Tuning a minibinder against an acetyltransferase

The starting design is a helical minibinder of 91 residues that rests its first and third helices on a surface of an acetyltransferase made mostly of loops.

Target sequence: MKFMECAVRDVIYGTNVRIVKPVNIYECELRDNVFVGPFVEIQKGCVIGSGSRIQSHTFICENVTLGENCFIGHNVTFANDLFRSGAPDPSPDNWISITLGDSVTVGSGAIILSPYICSGAVIGAGSVVVKPIENKGIYAGNPARLLRIL

Starting binder sequence: GNRAALEIKLNTAKDILRILQRQLKYAKNPGYKAALRAVIQMAKDLIAEIEQALEEAGDNVSEAEVEDAREGLYAIYEEWSKAINKYRVKQ

The two are predicted to dock like this:
Amino acid sequence: MKFMECAVRDVIYGTNVRIVKPVNIYECELRDNVFVGPFVEIQKGCVIGSGSRIQSHTFICENVTLGENCFIGHNVTFANDLFRSGAPDPSPDNWISITLGDSVTVGSGAIILSPYICSGAVIGAGSVVVKPIENKGIYAGNPARLLRIL
Amino acid sequence: GNRAALEIKLNTAKDILRILQRQLKYAKNPGYKAALRAVIQMAKDLIAEIEQALEEAGDNVSEAEVEDAREGLYAIYEEWSKAINKYRVKQ
């Protein structure tokens, strides 16, 4: 049995990055002015764009890209579980990277399974996003649906 | 209508291109840079195809043209994921 500490390990970071421990973040990149709240996990290969804020208890799986000035609420789950119904058409099992554009807002408690969320989109709290979000707008529900175009 | 849907696909492709160009700017690994340039070219080609379809069809954009654009975007998502998975850290 081997115990491994929750830590900041092998992280590339820019200027004015603020991390509130405890966290488990490793082998990823946090660009300038990024904020990471406590109890956050960010896995390897992730890139968090400048000015983005990640609130407490959020889990970000491998190879996720967040653009600039995104707001990720509390207890958001980014997951690469490809067994979900509503996977993009076609739905190959090799879709494992998630990209959010710039200025995306993700409400607390949302689950992100989508390969792409366009810049400026707003995801309501508790939503489950399984399809690409291509239209700038407000989305909510399980599965998330467009409520209003912005 | 179909024209509005195709315009959304165009805007999506343009946003993706901008994101890819930023990723290329930060990339240091030559293999990753080459892979990103390939995806960038796919995005540029898709943009050109959609712009031509919008100009030629006017208000008569077909469902087939919207579907072709969707397929183009899914090809981009696939190649983009492959580039990231190959050249960012893997488990």
């Amino acid at each position: 049995m081997k115990f491994m500490e929750c830590a900041v390990r092998d992280v590339i970071y820019g200027t004015n990055v603020r991390i509130v421990k405890p966290v488990n973040i490793y082998e990823c990149e946090l660009r300038d002015n990024v904020f990471v709240g406590p109890f956050v996990e960010i896995q390897k290969g992730c890139v968090i764009g400048s000015g983005s804020r990640i609130q407490s208890h959020t889990f970000i799986c491998e190879n996720v890209t967040l653009g600039e000035n995104c707001f990720i609420g509390h207890n958001v789950t980014f997951a690469n579980d490809l067994f979900r119904s509503g996977a993009p058409d076609p739905s190959p099992d090799n879709w494992i990277s998630i990209t959010l554009g710039d200025s995306v807002t993700v409400g607390s408690g949302a689950i992100i399974l989508s390969p792409y969320i366009c810049s400026g989109a707003v995801i309501g709290a508790g939503s489950v996003v399984v399809k690409p979000i291509e239209n700038k707008g407000i989305y909510a529900g399980n599965p998330a649906r467009l409520l209003r175009i912005l | 209508g179909n024209r509005a849907a195709l315009e959304i696909k165009l805007n999506t492709a343009k946003d993706i291109l901008r994101i890819l160009q930023r990723q290329l700017k930060y990339a240091k690994n030559p293999g990753y840079k080459a892979a990103l340039r390939a995806v960038i070219q796919m995005a540029k080609d898709l943009i050109a195809e959609i712009e031509q379809a919008l100009e030629e069809a006017g208000d008569n954009v077909s469902e087939a043209e919207v579907e072709d654009a969707r397929e183009g975007l899914y090809a981009i998502y696939e190649e983009w994921s492959k580039a990231i998975n190959k050249y960012r850290v893997k488990q």

The binder's first helix runs from the target's Glu134, past Tyr116 and Ser119, to Asp102, Glu68 and Arg31. Its third helix stretches from the target's Pro132, across Ser97 and Thr99, to Lys44 and Gly45. Every structure and every shift in binding described here is computed rather than measured. Each step is compared with the current lead, initially this starting design.

What happens on changing arginine 88 to tyrosine, near the end of the third helix? Result: the variant underperforms badly in silico. The arginine hydrogen-bonds to the target's Thr65 and Gly45 backbone. Tyrosine still lies against the target's Gly45 and Val47, but trades those bonds for one to Glu29, apparently a poor exchange.

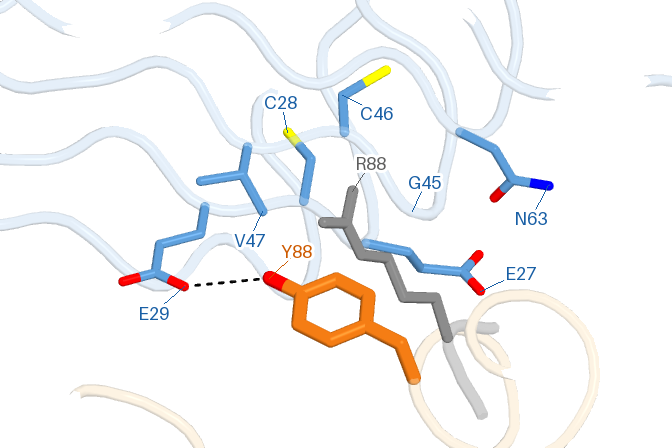
Arginine 88 to tyrosine near the target's Glu29, Gly45 and Val47, with the old side chain gray, the new one orange and target residues blue. Only one of the repeated predictions is pictured each time, with dashes for its possible hydrogen bonds; a bond that most other predictions lack is treated as absent in the text.

How about arginine 22 to proline, in the first helix? Result: the predicted effect is strongly negative. The arginine forms salt bridges with the target's Glu68 and Asp102, while the variant cannot be placed reliably. Proline removes the charge and probably distorts the helix too.

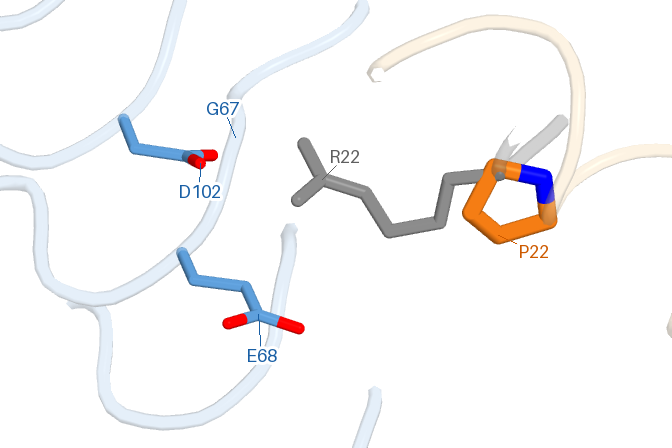
Arginine 22 to proline beside the target's Glu68 and Asp102.

What does glutamine 23 to leucine do, one residue along? Result: it is inferior by the score. Glutamine only grazes the target's Thr65, and leucine packs against it, but the binder's Ser81 loses its hydrogen bond to the target's Ser97. Extra nonpolar contact seems to offer little here.

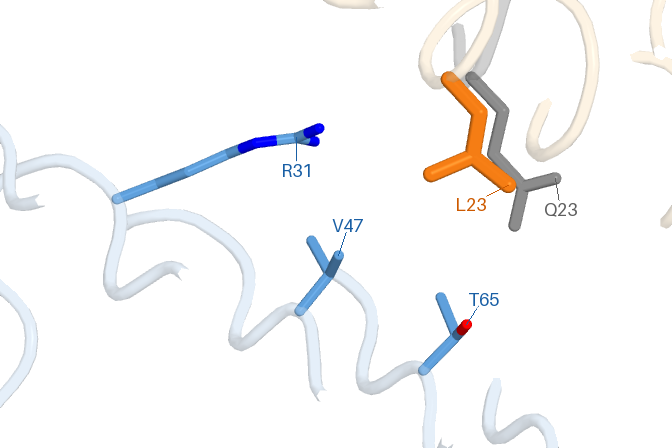
Glutamine 23 to leucine near the target's Arg31, Val47 and Thr65.

And glutamine 23 to valine? Result: this is expected to reduce affinity sharply. Valine merely brushes the target's Arg31 and Thr65, and the third helix loses some packing against the target's Pro132 and Ser97. Branching close to the backbone makes valine a mediocre helix former, which may add to the cost.

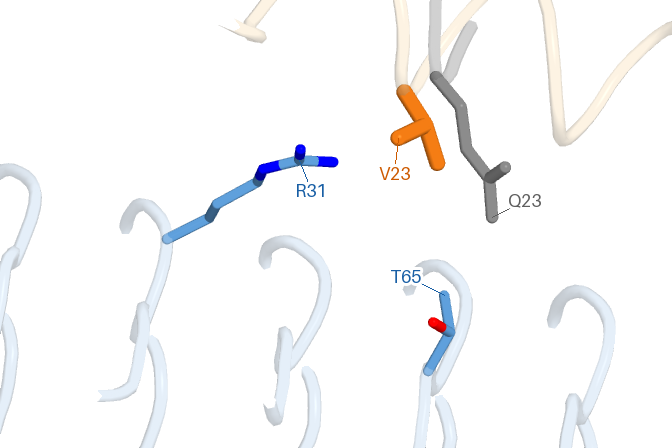
Glutamine 23 to valine near the target's Arg31 and Thr65.

Does arginine 70 to serine, in the third helix, make a difference? Result: the predicted effect is neutral, and the lead stays. Neither side chain keeps a steady contact with the target.

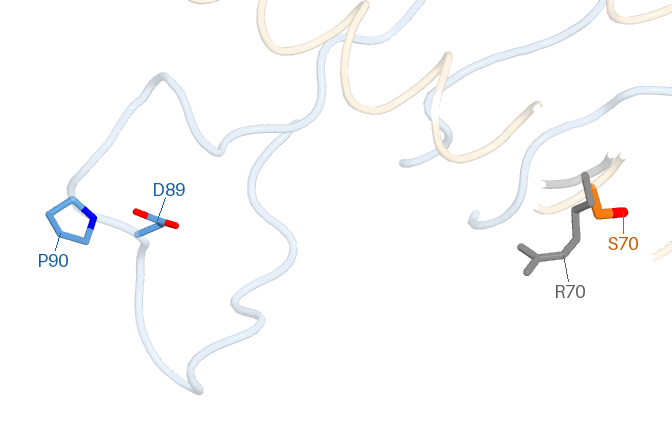
Arginine 70 to serine, with the target's Asp89 and Pro90.

What about arginine 22 to tyrosine? Result: it underperforms in silico. Tyrosine packs against the target's Arg31 and hydrogen-bonds to it, while the binder's Tyr26 loses its own contact there. The salt bridges to the target's Glu68 and Asp102 disappear, and they probably matter more than relieving the repulsion between the arginines.

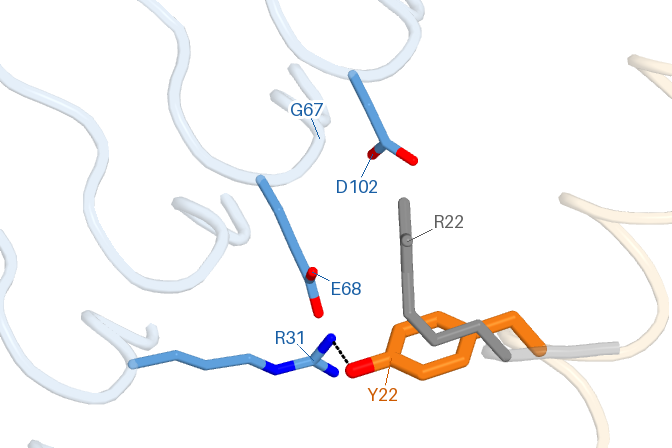
Arginine 22 to tyrosine among the target's Arg31, Glu68 and Asp102.

What follows from asparagine 85 to arginine in the third helix, together with valine 89 to serine in the loop beyond? Result: the pair is superior by the score and becomes the current lead. Position 85 swaps a hydrogen bond to the target's Asn63 for a salt bridge to Asp93, and serine touches the target's Lys44 as valine did. The binder's Arg88 also gains a bond to the target's Val64 backbone, though the binder's Asp15 lets go of the target's Ser119. The new charge pairing may help, but neither change is tested alone.

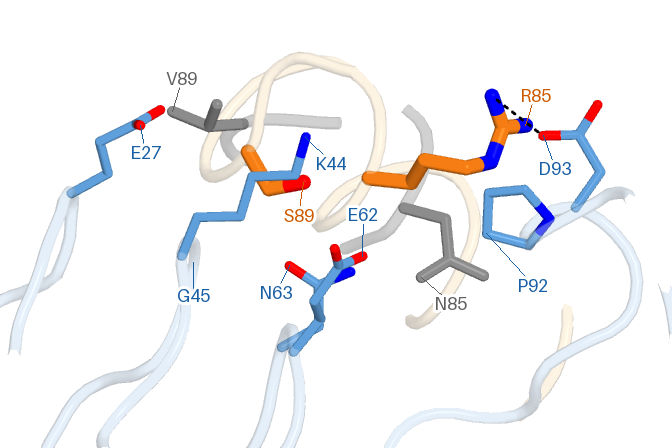
Asparagine 85 to arginine and valine 89 to serine near the target's Lys44, Asn63 and Asp93.

How does arginine 88 to tryptophan fare on this new lead? Result: it is far inferior by the score. The ring lies against the target's Glu27, Cys28 and Gly45, but the hydrogen bonds to Gly45, Val64 and Thr65 vanish. Bulk seems no substitute for arginine's hydrogen-bond donors.

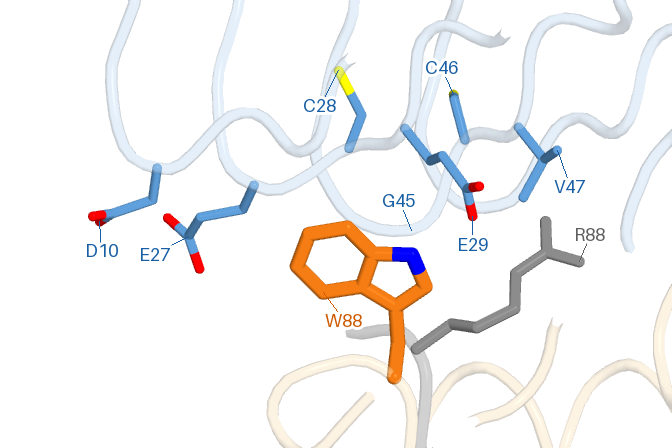
Arginine 88 to tryptophan near the target's Glu27, Cys28 and Gly45.

What if charges are reversed on both helices, with aspartate 15 to arginine and arginine 88 to glutamate? Result: a large drop in affinity is expected. The lead hydrogen-bonds to the target's Tyr116 through position 15 and to Gly45, Val64 and Thr65 through position 88, whereas the variant has no dependable placement. Glutamate cannot donate bonds to backbone carbonyls, although either change could be responsible.

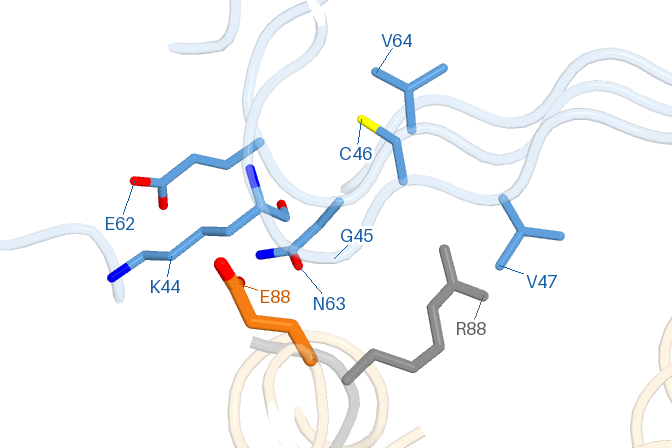
Arginine 88 to glutamate, overlaid on the earlier design's pose, near the target's Gly45, Asn63 and Val64.

Does isoleucine 16 to tyrosine, in the first helix, alter things? Result: it performs about equally in silico and is not kept. Both side chains pack against the target's Tyr116, and gains and losses elsewhere appear to cancel.

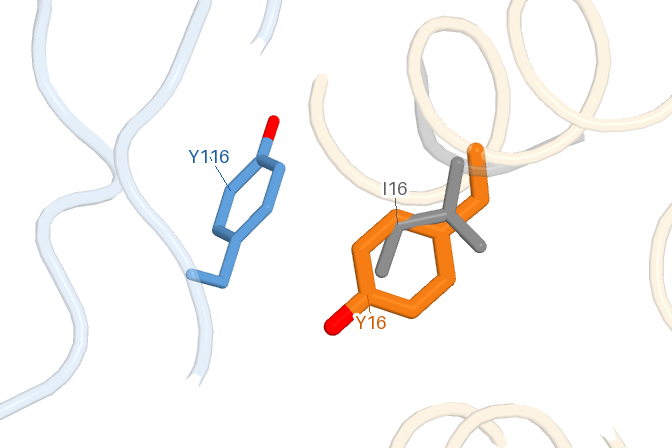
Isoleucine 16 to tyrosine beside the target's Tyr116.

What comes of serine 81 to aspartate, in the third helix? Result: the predicted effect is negative. Aspartate keeps the bond to the target's Ser97 backbone and adds one to its side chain, but loses serine's contact with Ile96. The first helix also sheds packing on the target's Glu134 and Thr99 while gaining hydrogen bonds. Lost packing, or a charge in a snug spot, may outweigh the new bonds.

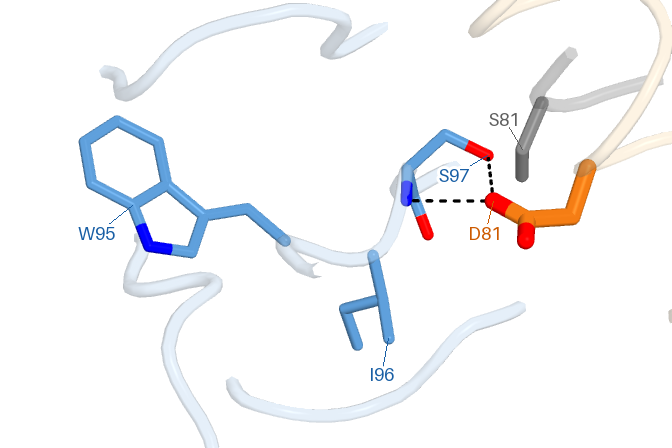
Serine 81 to aspartate near the target's Trp95, Ile96 and Ser97.

How does arginine 22 to methionine compare? Result: it is expected to reduce affinity. Methionine is long and flexible but uncharged, and it makes no lasting contact where arginine pairs with the target's Glu68 and Asp102. This again points to the positive charge.

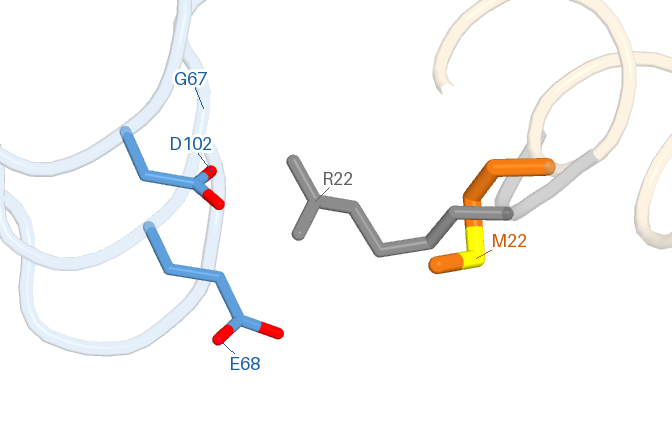
Arginine 22 to methionine near the target's Glu68 and Asp102.

What does arginine 88 to tyrosine do now that the binder carries Arg85 and Ser89? Result: it again underperforms by a wide margin in silico. Like tryptophan, tyrosine settles against the target's Glu27, Cys28 and Gly45 without replacing arginine's hydrogen bonds.

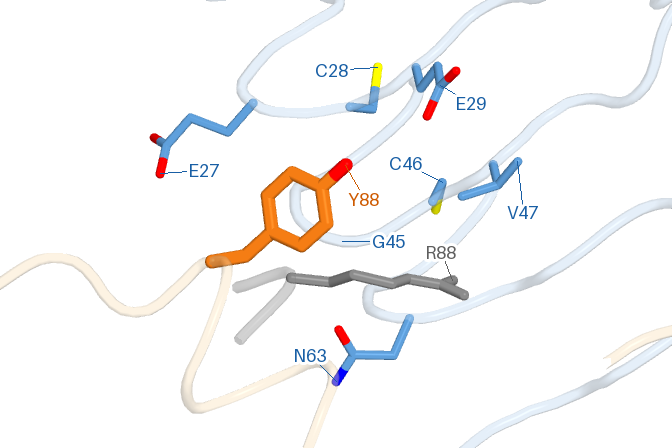
Arginine 88 to tyrosine near the target's Glu27, Cys28 and Gly45.

What about lysine 9 to tyrosine with threonine 12 to methionine, early in the first helix? Result: the combination is greatly inferior by the score. The lysine forms a salt bridge with the target's Glu134, and the threonine nestles against Tyr116 and Glu134. The variant's position is uncertain, so lost charge and crowding are both possible causes.

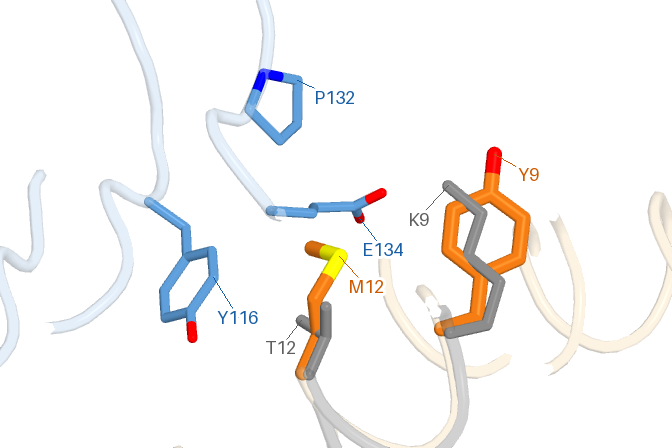
Lysine 9 to tyrosine and threonine 12 to methionine, overlaid on the earlier design's pose, near the target's Tyr116, Pro132 and Glu134.

What happens with aspartate 15 to glutamate? Result: it is expected to enhance affinity and becomes the current lead. The charge is unchanged, but the longer side chain hydrogen-bonds to the target's Ser119 instead of Tyr116. That swap alone hardly explains the gain, and glutamate's greater liking for helices may contribute.

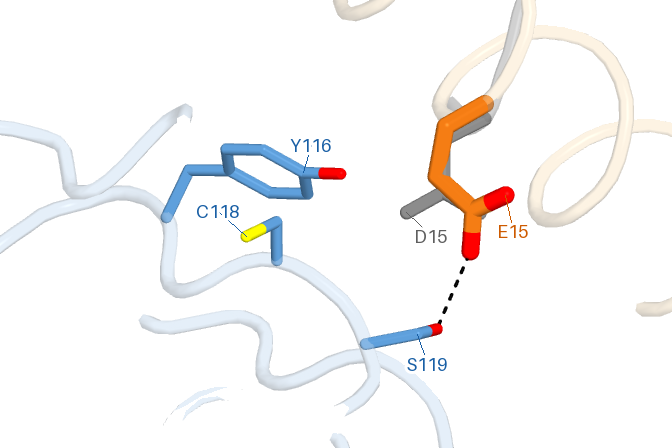
Aspartate 15 to glutamate near the target's Tyr116 and Ser119.

Does lysine 25 to arginine, in the first helix, matter? Result: the two are level by the score, and lysine stays. Neither residue engages the target steadily.

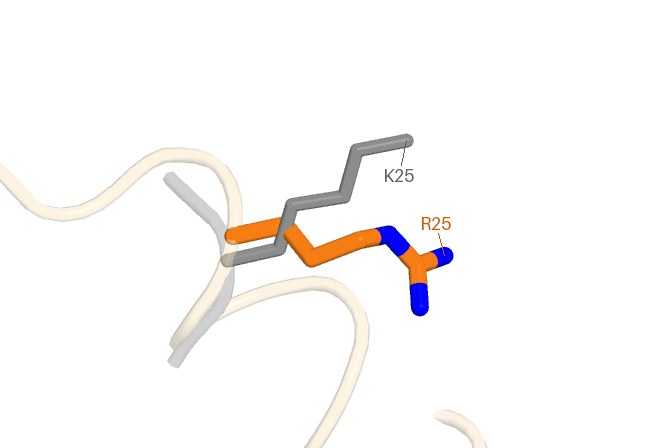
Lysine 25 to arginine, with no target residue close enough to draw.

How does glutamine 23 to glutamate fare? Result: it outperforms the current lead in silico and replaces it. Where glutamine skims the target's Thr65, glutamate forms a salt bridge with Arg31, and some packing shifts along the third helix. The side chains are nearly the same size, so charge is the likely cause, and it would also explain why leucine and valine bring no such benefit.

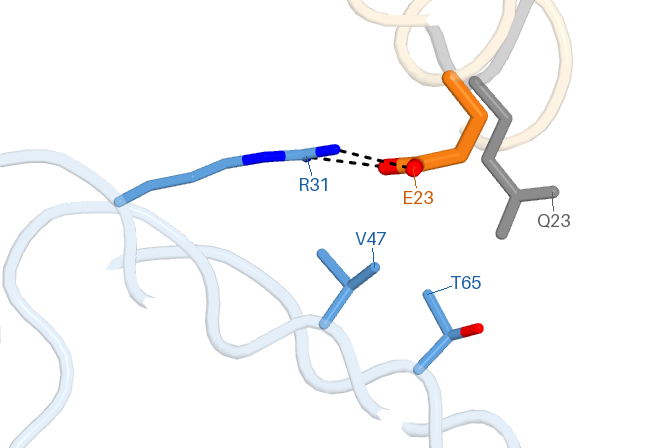
Glutamine 23 to glutamate near the target's Arg31, Val47 and Thr65.

This design is the best overall, far superior to the start by the score, with a confidently predicted interface. It carries aspartate 15 to glutamate, glutamine 23 to glutamate, asparagine 85 to arginine and valine 89 to serine.

Final binder sequence: GNRAALEIKLNTAKEILRILQRELKYAKNPGYKAALRAVIQMAKDLIAEIEQALEEAGDNVSEAEVEDAREGLYAIYEEWSKAIRKYRSKQ

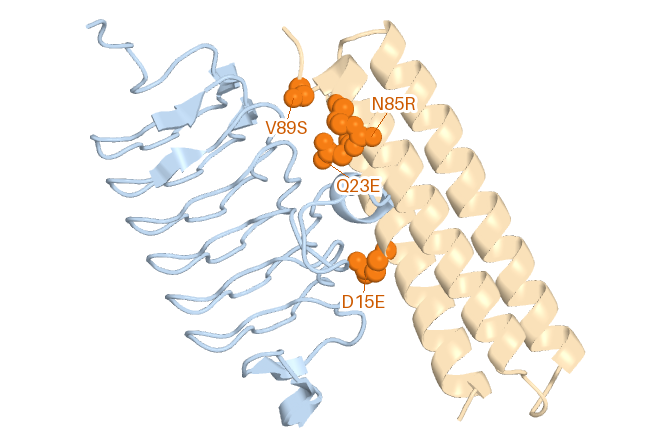
The final complex, with the target pale blue, the binder pale orange and the side chains that differ from the start as orange spheres.

Against this target, the predictions favor well-placed charges and hydrogen bonds. On the binder's first helix, that means Arg22 facing the target's Glu68 and Asp102, Glu23 facing Arg31, and Glu15 reaching Ser119. The binder's Lys9 and Thr12, tested only together, are worth keeping beside the target's Glu134.

On the third helix, the predictions favor Arg88, bonded to the target's Gly45, Val64 and Thr65, and a small, neutral Ser81 against Ile96 and Ser97. The binder's Arg85 and Ser89 are favored as a pair, though in the final model they bond to the target's Trp95 backbone and Asn63 respectively, and the Asp93 salt bridge is absent. The binder's Tyr74, Tyr77 and Trp80 supply aromatic packing but are never varied, while positions 16, 25 and 70 tolerate the changes tried. The predictions argue against rings at binder position 88, uncharged residues at 22, leucine or valine at 23, and aspartate at 81.